# Recognizing an ankyrin repeat surface with a nanobody

A surface that mixes exposed aromatic rings and methionines with amides and charged groups poses a problem of fit: a partner must cover the greasy parts without stranding the polar ones away from water. The target here was such a surface, on three ankyrin repeats from Marinomonas. All structures and outcomes described were computed, and none was measured.

Target sequence: MSNMNSSSHELQETLNQLTNDYIESEDLGDGHTLLVAACFDNDLDALKIFHKKGVDFTVRNHIGTSTLEACAMNGSIECLSYILENHIVDEMINEQEPMSGFYPAFYAASQNFEDCYNLLKQYGADVNMEGPFDKTASEVLQLIKEQAN

Starting nanobody: DVQLVESGGGLVQAGGSLRLSCAASGFTLNDLFVYWGRQAPGKGREWVSGIEWIEDDTAYASSVKGRFTISRDNAKNTLYLQMNNLKPEDTALYYCARLIPRDDVDDPSDLFHWGQGTQVTVSS

Predicted structure:
Amino acid sequence: MSNMNSSSHELQETLNQLTNDYIESEDLGDGHTLLVAACFDNDLDALKIFHKKGVDFTVRNHIGTSTLEACAMNGSIECLSYILENHIVDEMINEQEPMSGFYPAFYAASQNFEDCYNLLKQYGADVNMEGPFDKTASEVLQLIKEQAN
Amino acid sequence: DVQLVESGGGLVQAGGSLRLSCAASGFTLNDLFVYWGRQAPGKGREWVSGIEWIEDDTAYASSVKGRFTISRDNAKNTLYLQMNNLKPEDTALYYCARLIPRDDVDDPSDLFHWGQGTQVTVSS
Repeated sequence: MSNMNSSSHELQETLNQLTNDYIESEDLGDGHTLLVAACFDNDLDALKIFHKKGVDFTVRNHIGTSTLEACAMNGSIECLSYILENHIVDEMINEQEPMSGFYPAFYAASQNFEDCYNLLKQYGADVNMEGPFDKTASEVLQLIKEQAN
Repeated sequence: DVQLVESGGGLVQAGGSLRLSCAASGFTLNDLFVYWGRQAPGKGREWVSGIEWIEDDTAYASSVKGRFTISRDNAKNTLYLQMNNLKPEDTALYYCARLIPRDDVDDPSDLFHWGQGTQVTVSS
């Protein structure tokens, strides 16, 4: 009876069976990992499973993208809210990606995801930190808002 | 068919100059942030220089400021890096990169777009 073709249920059972190292670090192709991809996809169900399993949310994918950065890049507000509300990676909120020098709020500003930007700021992001291009996240958001008019 | 193709690398003596090009095809190179990065042997990638499109502001890593000049030619859809007074520590694979707007990609994991790079080797 419960063997209905619920691909979400079967996927969740599969995720529960994977090792934390696999979820954090297995290169699924082109540098993607399950953990960071869930943030990119705003897949809150998968993210909750990973959190309950004790997956290490501080692990960057093979491109160098963090969980907070992936949320900010895509506007993944549900996953971002979950991570911040549960204080999963507070130490990373101002961490700059080595390759680009972007930090999570800078990504959110760059993509005009103001909801993610404001949420990050609420949880301690320093939106006035000097970023790449001699700009801050707050300056970038202002520039994008002015361009959109 | 969307590509960033770097060229202009090579072997040069310390103190010499090179001009790198990054030609974009299949799209117009007008993203908010367009930049050059590099990766030296055995080291991580680092940001070198970039252009912010709206104000046309240029910025440089401290290690290259005063020696490198970034520019672009919108008619040729091309980004340039003029590198002067080259040092052995400038030896690296140089690549151009951009952050694609979220609405322009199907897979959000593809938001950063890099070229394959051009090798610069500076002999002492």

Numbering is sequential along each chain, not by an antibody scheme. Each mutant was made from the working design, the best so far, and its edits were discarded unless stated otherwise.

## The central aromatic patch

In L99F/P108T/S109I, three CDR3 residues changed. Leu99 had rested on target Phe102 and Tyr107, Pro108 on target Phe40 and Asn74, and Ser109 had hydrogen-bonded to target His32. The predicted change in binding was a large decrease. No reliable pose emerged to show which edit was responsible.

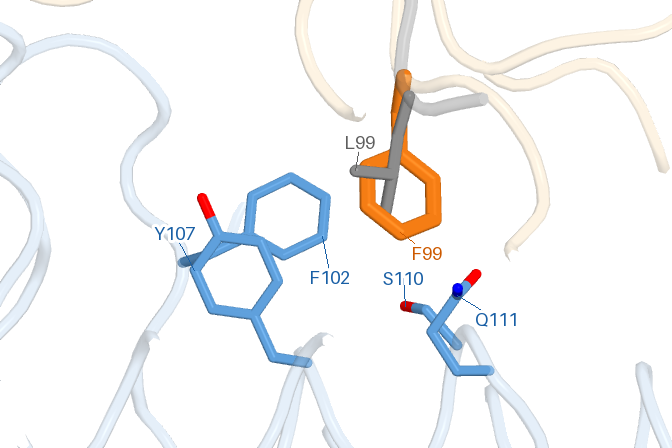
L99F beside target Phe102 and Tyr107, with the old side chain gray, the new one orange and target residues blue. The close-ups each come from a single predicted structure, whose polar contacts are dashed; the text goes by what most predictions agree on, which may be fewer bonds.

Y35L/F112L replaced two rings, Tyr35 against target Phe133 and Phe112 against target Met73 and Tyr107. This mutant was predicted to stick better and became the working design. Leu35 met target Ser100, Leu112 kept Met73, and binder Ile54, Tyr95 and Leu111 gained contacts. Smaller side chains may have let the surfaces settle together.

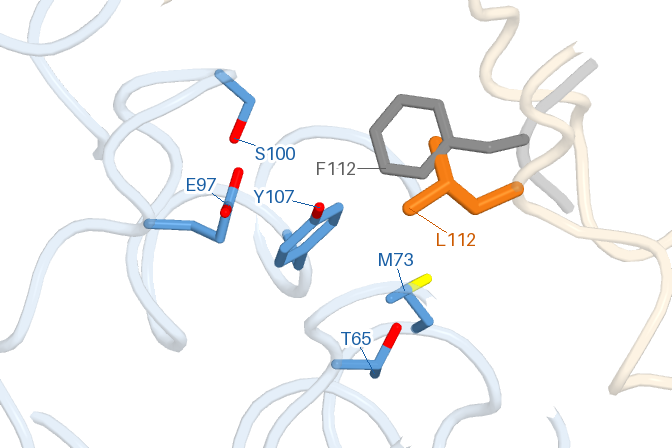
F112L near target Met73 and Tyr107.

## Around target Lys135

E52K/L99I altered Glu52, which touched target Phe133 and formed a salt bridge with Lys135, and Leu99, by then against target Met73 and Tyr107. With these edits in place, the binder was expected to bind far worse. It could not be placed with confidence. Repulsion between the lysines was a plausible cause, though branching at binder position 99 could also have mattered.

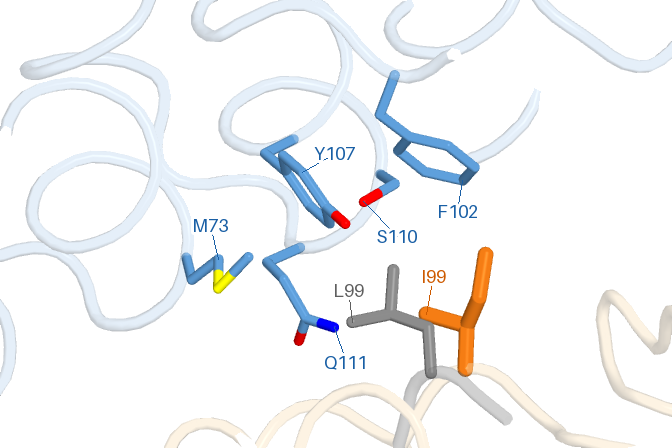
L99I among target Met73, Phe102 and Tyr107.

E52Q/A59Y changed the same glutamate along with Ala59, another neighbor of target Phe133. The prediction was reduced binding. Both new residues touched Phe133, and Tyr59 also reached target Asp134, but the salt bridge was gone. The added packing apparently did not repay the lost charge pair.

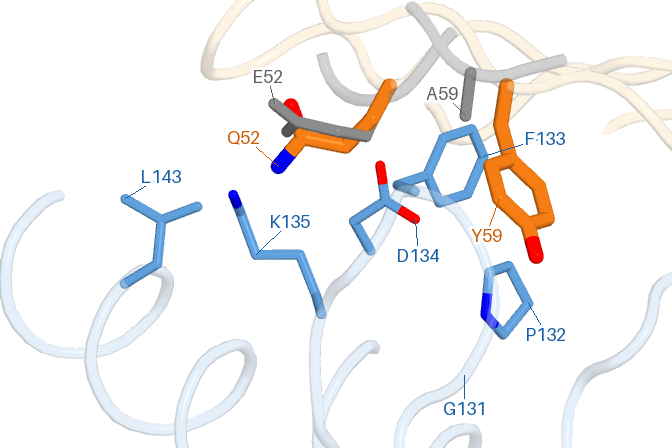
E52Q/A59Y near target Phe133, Asp134 and Lys135.

E55N/L99T replaced Glu55, which paired with target Lys135 and touched Leu143, and Leu99 on target Met73 and Tyr107. Compared with the working design, it was predicted to reduce affinity greatly. No dependable pose was found; losing a charge, losing nonpolar surface, or both could have been responsible.

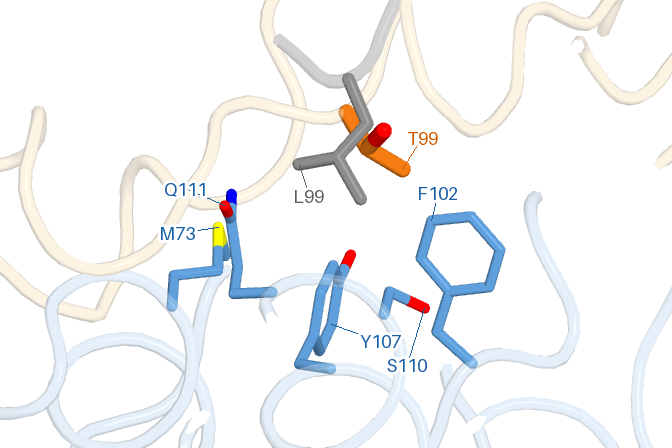
L99T laid onto the earlier design's pose, near target Met73 and Tyr107.

## The helical faces and target Phe133

L32Y/L111F enlarged Leu32, which lay on target Ser110 and Gln111, and Leu111, on target Met73 and Asn74. Computed binding fell sharply. Tyr32 found no stable contact, while Phe111 touched target Phe40 and Met73. Hydrogen bonds from binder Ile100 to target Gln111 and from binder Arg102 to target Asn74 disappeared, suggesting that the extra bulk had displaced CDR3.

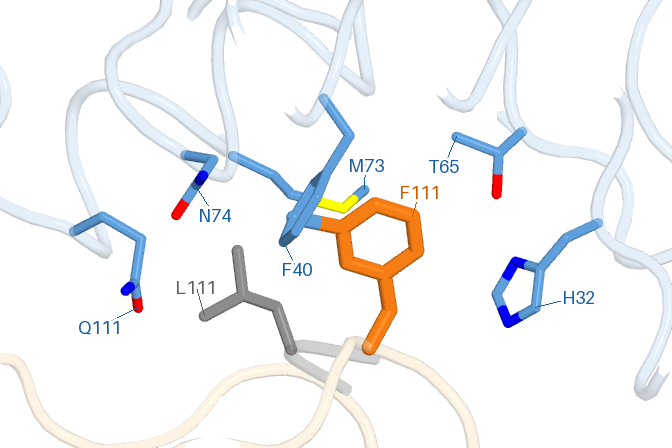
L111F near target Phe40, Met73 and Asn74.

In F33Y/I54P/P101F, the original Phe33 had nestled among target Phe102, Phe106, Ser110 and Phe133. Ile54 had covered target Leu143 and Ile144, and Pro101 had grazed target Gln111. The mutant was predicted to stick far worse than the working design. Without a trustworthy pose, a buried hydroxyl or altered loop shapes remained only guesses at the cause.

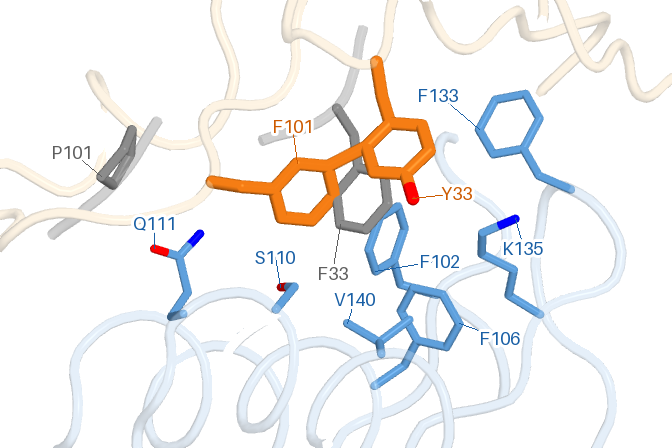
F33Y/P101F with target Phe102, Phe106, Gln111 and Phe133.

G50D/I54F changed Gly50, at the fringe of target Phe133, and Ile54, on target Leu143 and Ile144. With this pair, much weaker binding was expected. Asp50 hydrogen-bonded to the Phe133 backbone, but Phe54 kept only Leu143, and binder Glu55 lost its salt bridge. The new bond probably could not offset desolvating a carboxylate and disturbing CDR2.

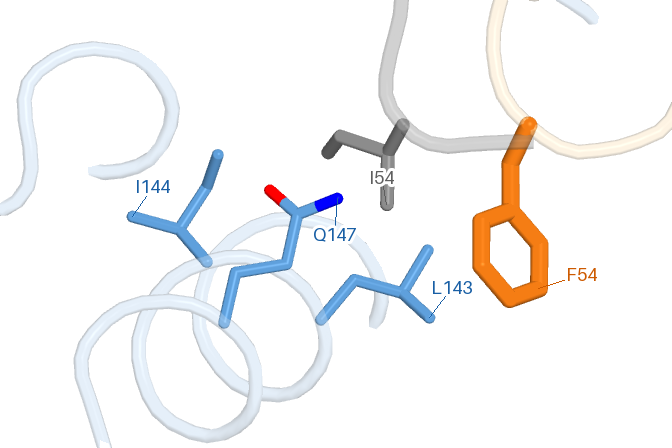
I54F beside target Leu143, Ile144 and Gln147.

V34T/L35F altered Val34, which only brushed target Phe133, and Leu35, on target Ser100. The prediction was essentially unchanged binding. Phe35 added target Met99, while binder Leu32 and Ile54 each gave up some packing, so gains and losses may have cancelled.

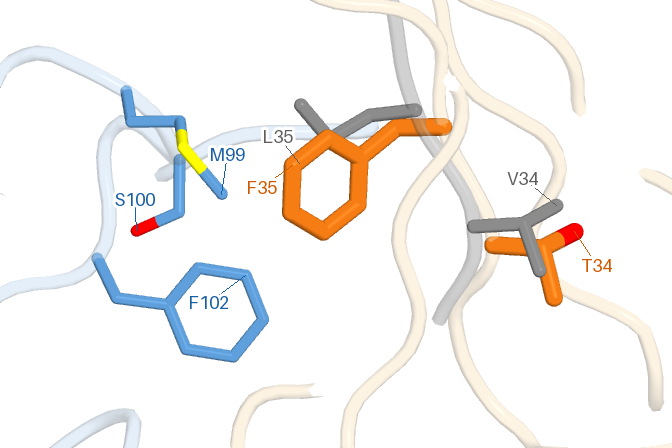
V34T/L35F near target Met99, Ser100 and Phe102.

F33L/G50H/R102G replaced Phe33 in the target's aromatic cluster, Gly50 beside it, and Arg102, which hydrogen-bonded to target Asn74 and Gln111 and leaned on Phe113. Relative to the working design, predicted affinity was greatly reduced. No convincing pose remained, perhaps because two well-connected side chains had been removed together.

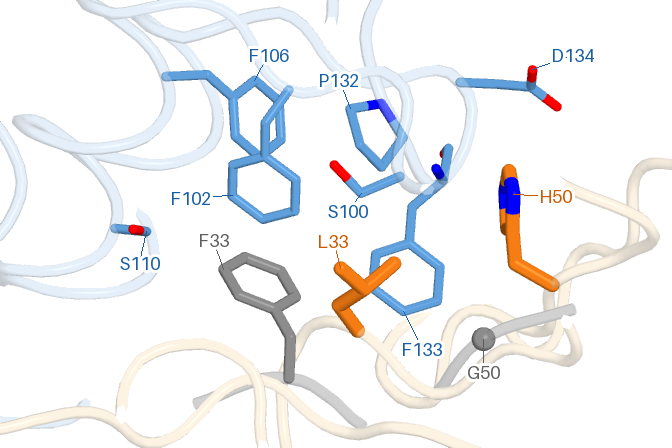
F33L/G50H among target Phe102, Phe106 and Phe133.

## The two flanks: target Phe40 and Phe133

E52W/P108L changed Glu52, the partner of target Lys135, and Pro108, on target Phe40 and Asn74. The modelled change was a large decrease in binding. Trp52 touched target Phe133 and Val140 but made no salt bridge, and Leu108 retained only Phe40. Nonpolar bulk again seemed a poor substitute for charge, although the proline's loss may have contributed.

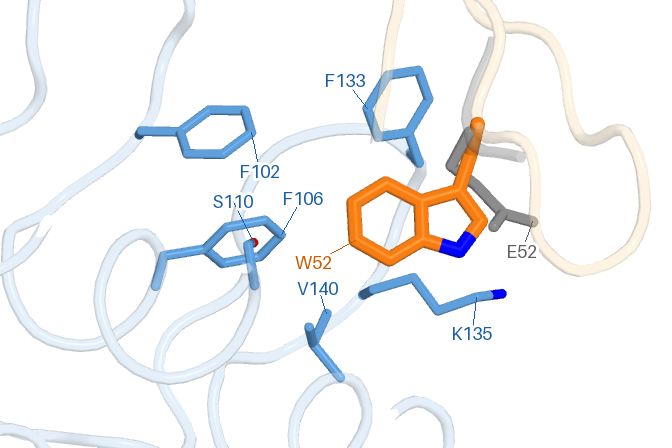
E52W near target Phe133, Lys135 and Val140.

A59V/P108L combined the same proline edit with enlargement of Ala59, against target Phe133. This binder was predicted to hold far less well than the working design. Its pose was uncertain. P108L was common to both mutants and so a suspect, but it was never tested alone.

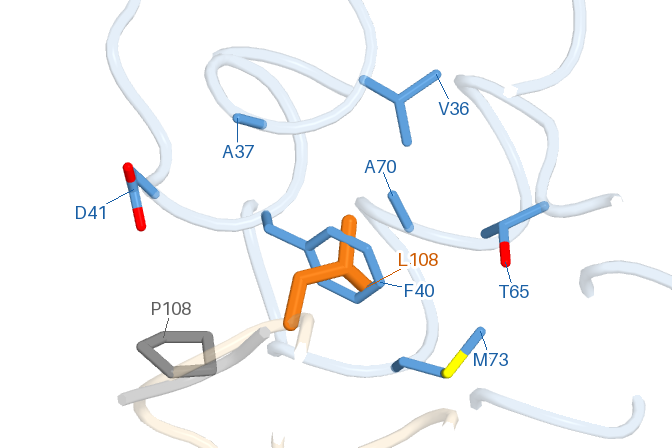
P108L laid onto the earlier design's pose, near target Phe40 and Asp41.

P108S/L112H put polar groups in place of Pro108, on target Phe40 and Asn74, and Leu112, on target Met73. With both present, binding was expected to be far worse. Ser108 hydrogen-bonded to target Asp41, and His112 to target Thr65 and Glu97, but the pose shifted and binder Leu32, Trp47 and Tyr95 lost contacts. Bonds that merely replaced those to water may have earned little.

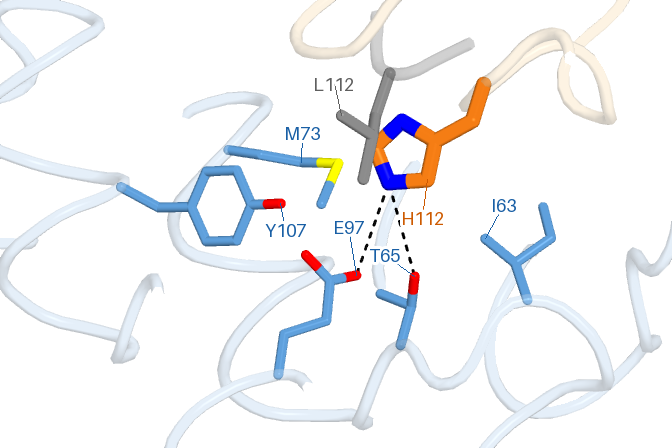
L112H among target Thr65, Met73 and Glu97.

## Around target Gln111 and Gln147

In W53K/I100A/P101R, the original Trp53 had skimmed target Gln147, Ile100 had made a backbone hydrogen bond to target Gln111, and Pro101 had grazed that same residue. The prediction was enhanced binding, and all three edits were carried forward. Ala100 kept the bond, Lys53 had no lasting contact, and Arg101 stayed marginal. The contacts did not explain the gain.

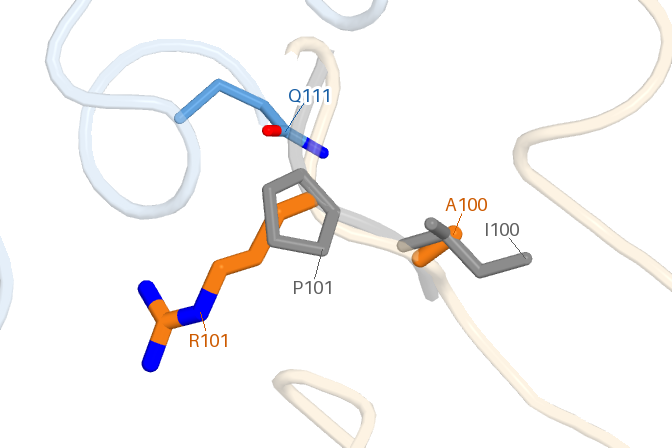
I100A/P101R beside target Gln111.

I54L/P108Y altered Ile54, then on target Val140, Leu143 and Ile144, and Pro108, on target Phe40 and Asn74. It was predicted to roughly preserve the working design's affinity. Leu54 kept its patch and added target Lys135, Tyr108 met target His32 and Phe40, and binder Asp57 lost its salt bridge to Lys135. Proline thus seemed dispensable, perhaps when another ring replaced it.

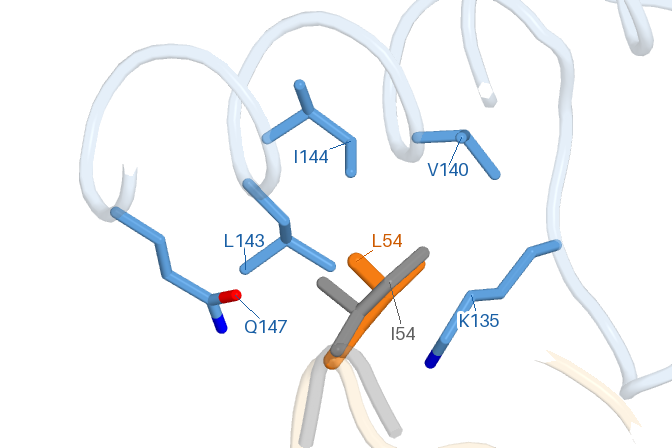
I54L with target Lys135, Val140, Leu143 and Ile144.

A100I/L112F restored two starting residues, replacing Ala100, backbone-bonded to target Gln111, and Leu112, on target Met73. Computed binding decreased. Ile100 kept the bond, Phe112 lay on target Ser100, Phe102 and Tyr107, and contacts in CDR1 and CDR2 were reshuffled. This suggested that smaller side chains suited at least one of the two positions.

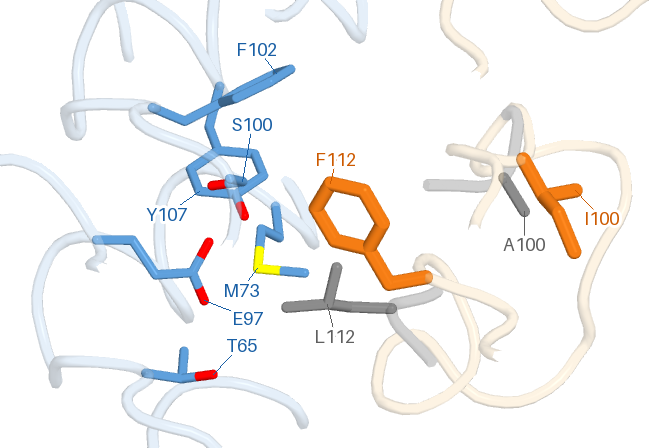
A100I/L112F with target Met73, Ser100, Phe102 and Tyr107.

## The CDR1 and CDR2 face

E52D/K53G shortened Glu52, which engaged target Phe133 and Lys135, and Lys53, which had no steady partner. The mutant was predicted to stick better and became the working design. Asp52 kept both interactions, Gly53 lightly touched target Gln147, and binder Leu35 reached Phe133. A shorter acid or a more pliable loop may have improved the seating.

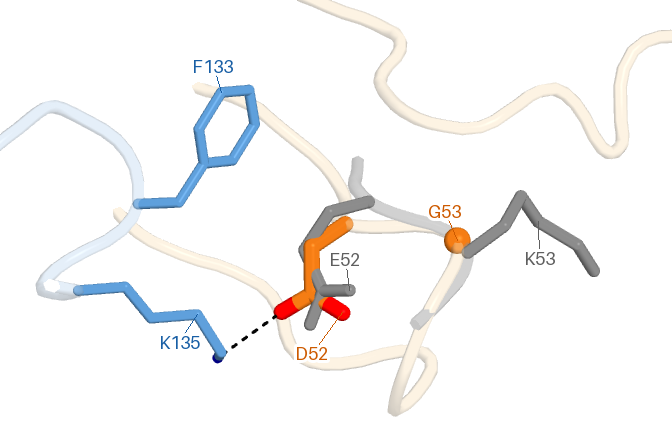
E52D/K53G near target Phe133 and Lys135.

F33I/V34D/I54Q changed Phe33, among target Phe102, Phe106 and Phe133, Val34 at that cluster's edge, and Ile54, on target Leu143 and Ile144. With these edits, the binder was expected to bind far worse. Ile33 lost Phe106, Asp34 made no stable contact, and Gln54 hydrogen-bonded to target Gln147 but left the nonpolar patch. Poorer hydrophobic coverage was a likely cause.

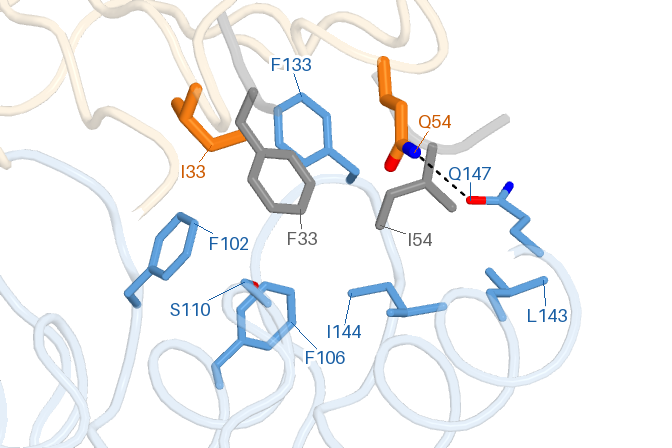
F33I/I54Q with target Phe102, Phe106, Phe133 and Gln147.

## The interface as a whole

The best design carried Y35L/E52D/W53G/I100A/P101R/F112L. It was predicted to bind far better than the starting nanobody, with a confidently modelled interface.

Final sequence: DVQLVESGGGLVQAGGSLRLSCAASGFTLNDLFVLWGRQAPGKGREWVSGIDGIEDDTAYASSVKGRFTISRDNAKNTLYLQMNNLKPEDTALYYCARLARRDDVDDPSDLLHWGQGTQVTVSS

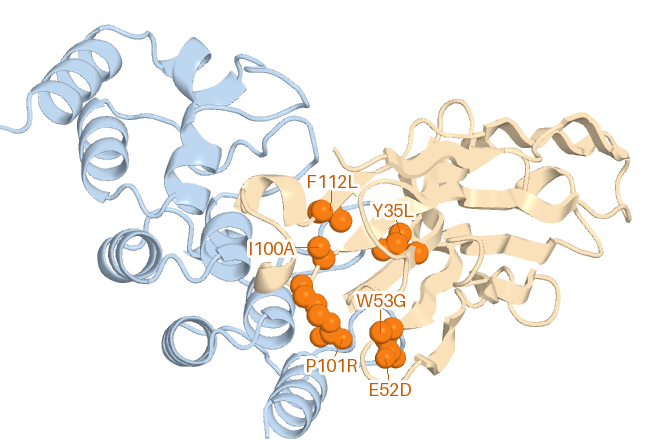
The whole final complex, with the target pale blue, the binder pale orange and side chains that differ from the start as orange spheres.

The predictions favored a nonpolar core: binder Phe33 in the target's Phe102, Phe106 and Phe133 cluster, binder Leu99 against target Tyr107, and isoleucine or leucine at position 54 over target Leu143 and Ile144. Around it, they favored acids at binder positions 52 and 55 facing target Lys135, and CDR3 hydrogen bonds from positions 100 and 102 to target Gln111 and Asn74. Proline or tyrosine suited binder position 108 beside target Phe40, leucine or phenylalanine suited 35, and leucine suited 112 on target Met73.

They disfavored mutants that removed the charge at 52 or 55, enlarged Leu32 and Leu111 together, or traded nonpolar packing for new hydrogen bonds. Because edits always came in groups, each single-position preference remained an inference.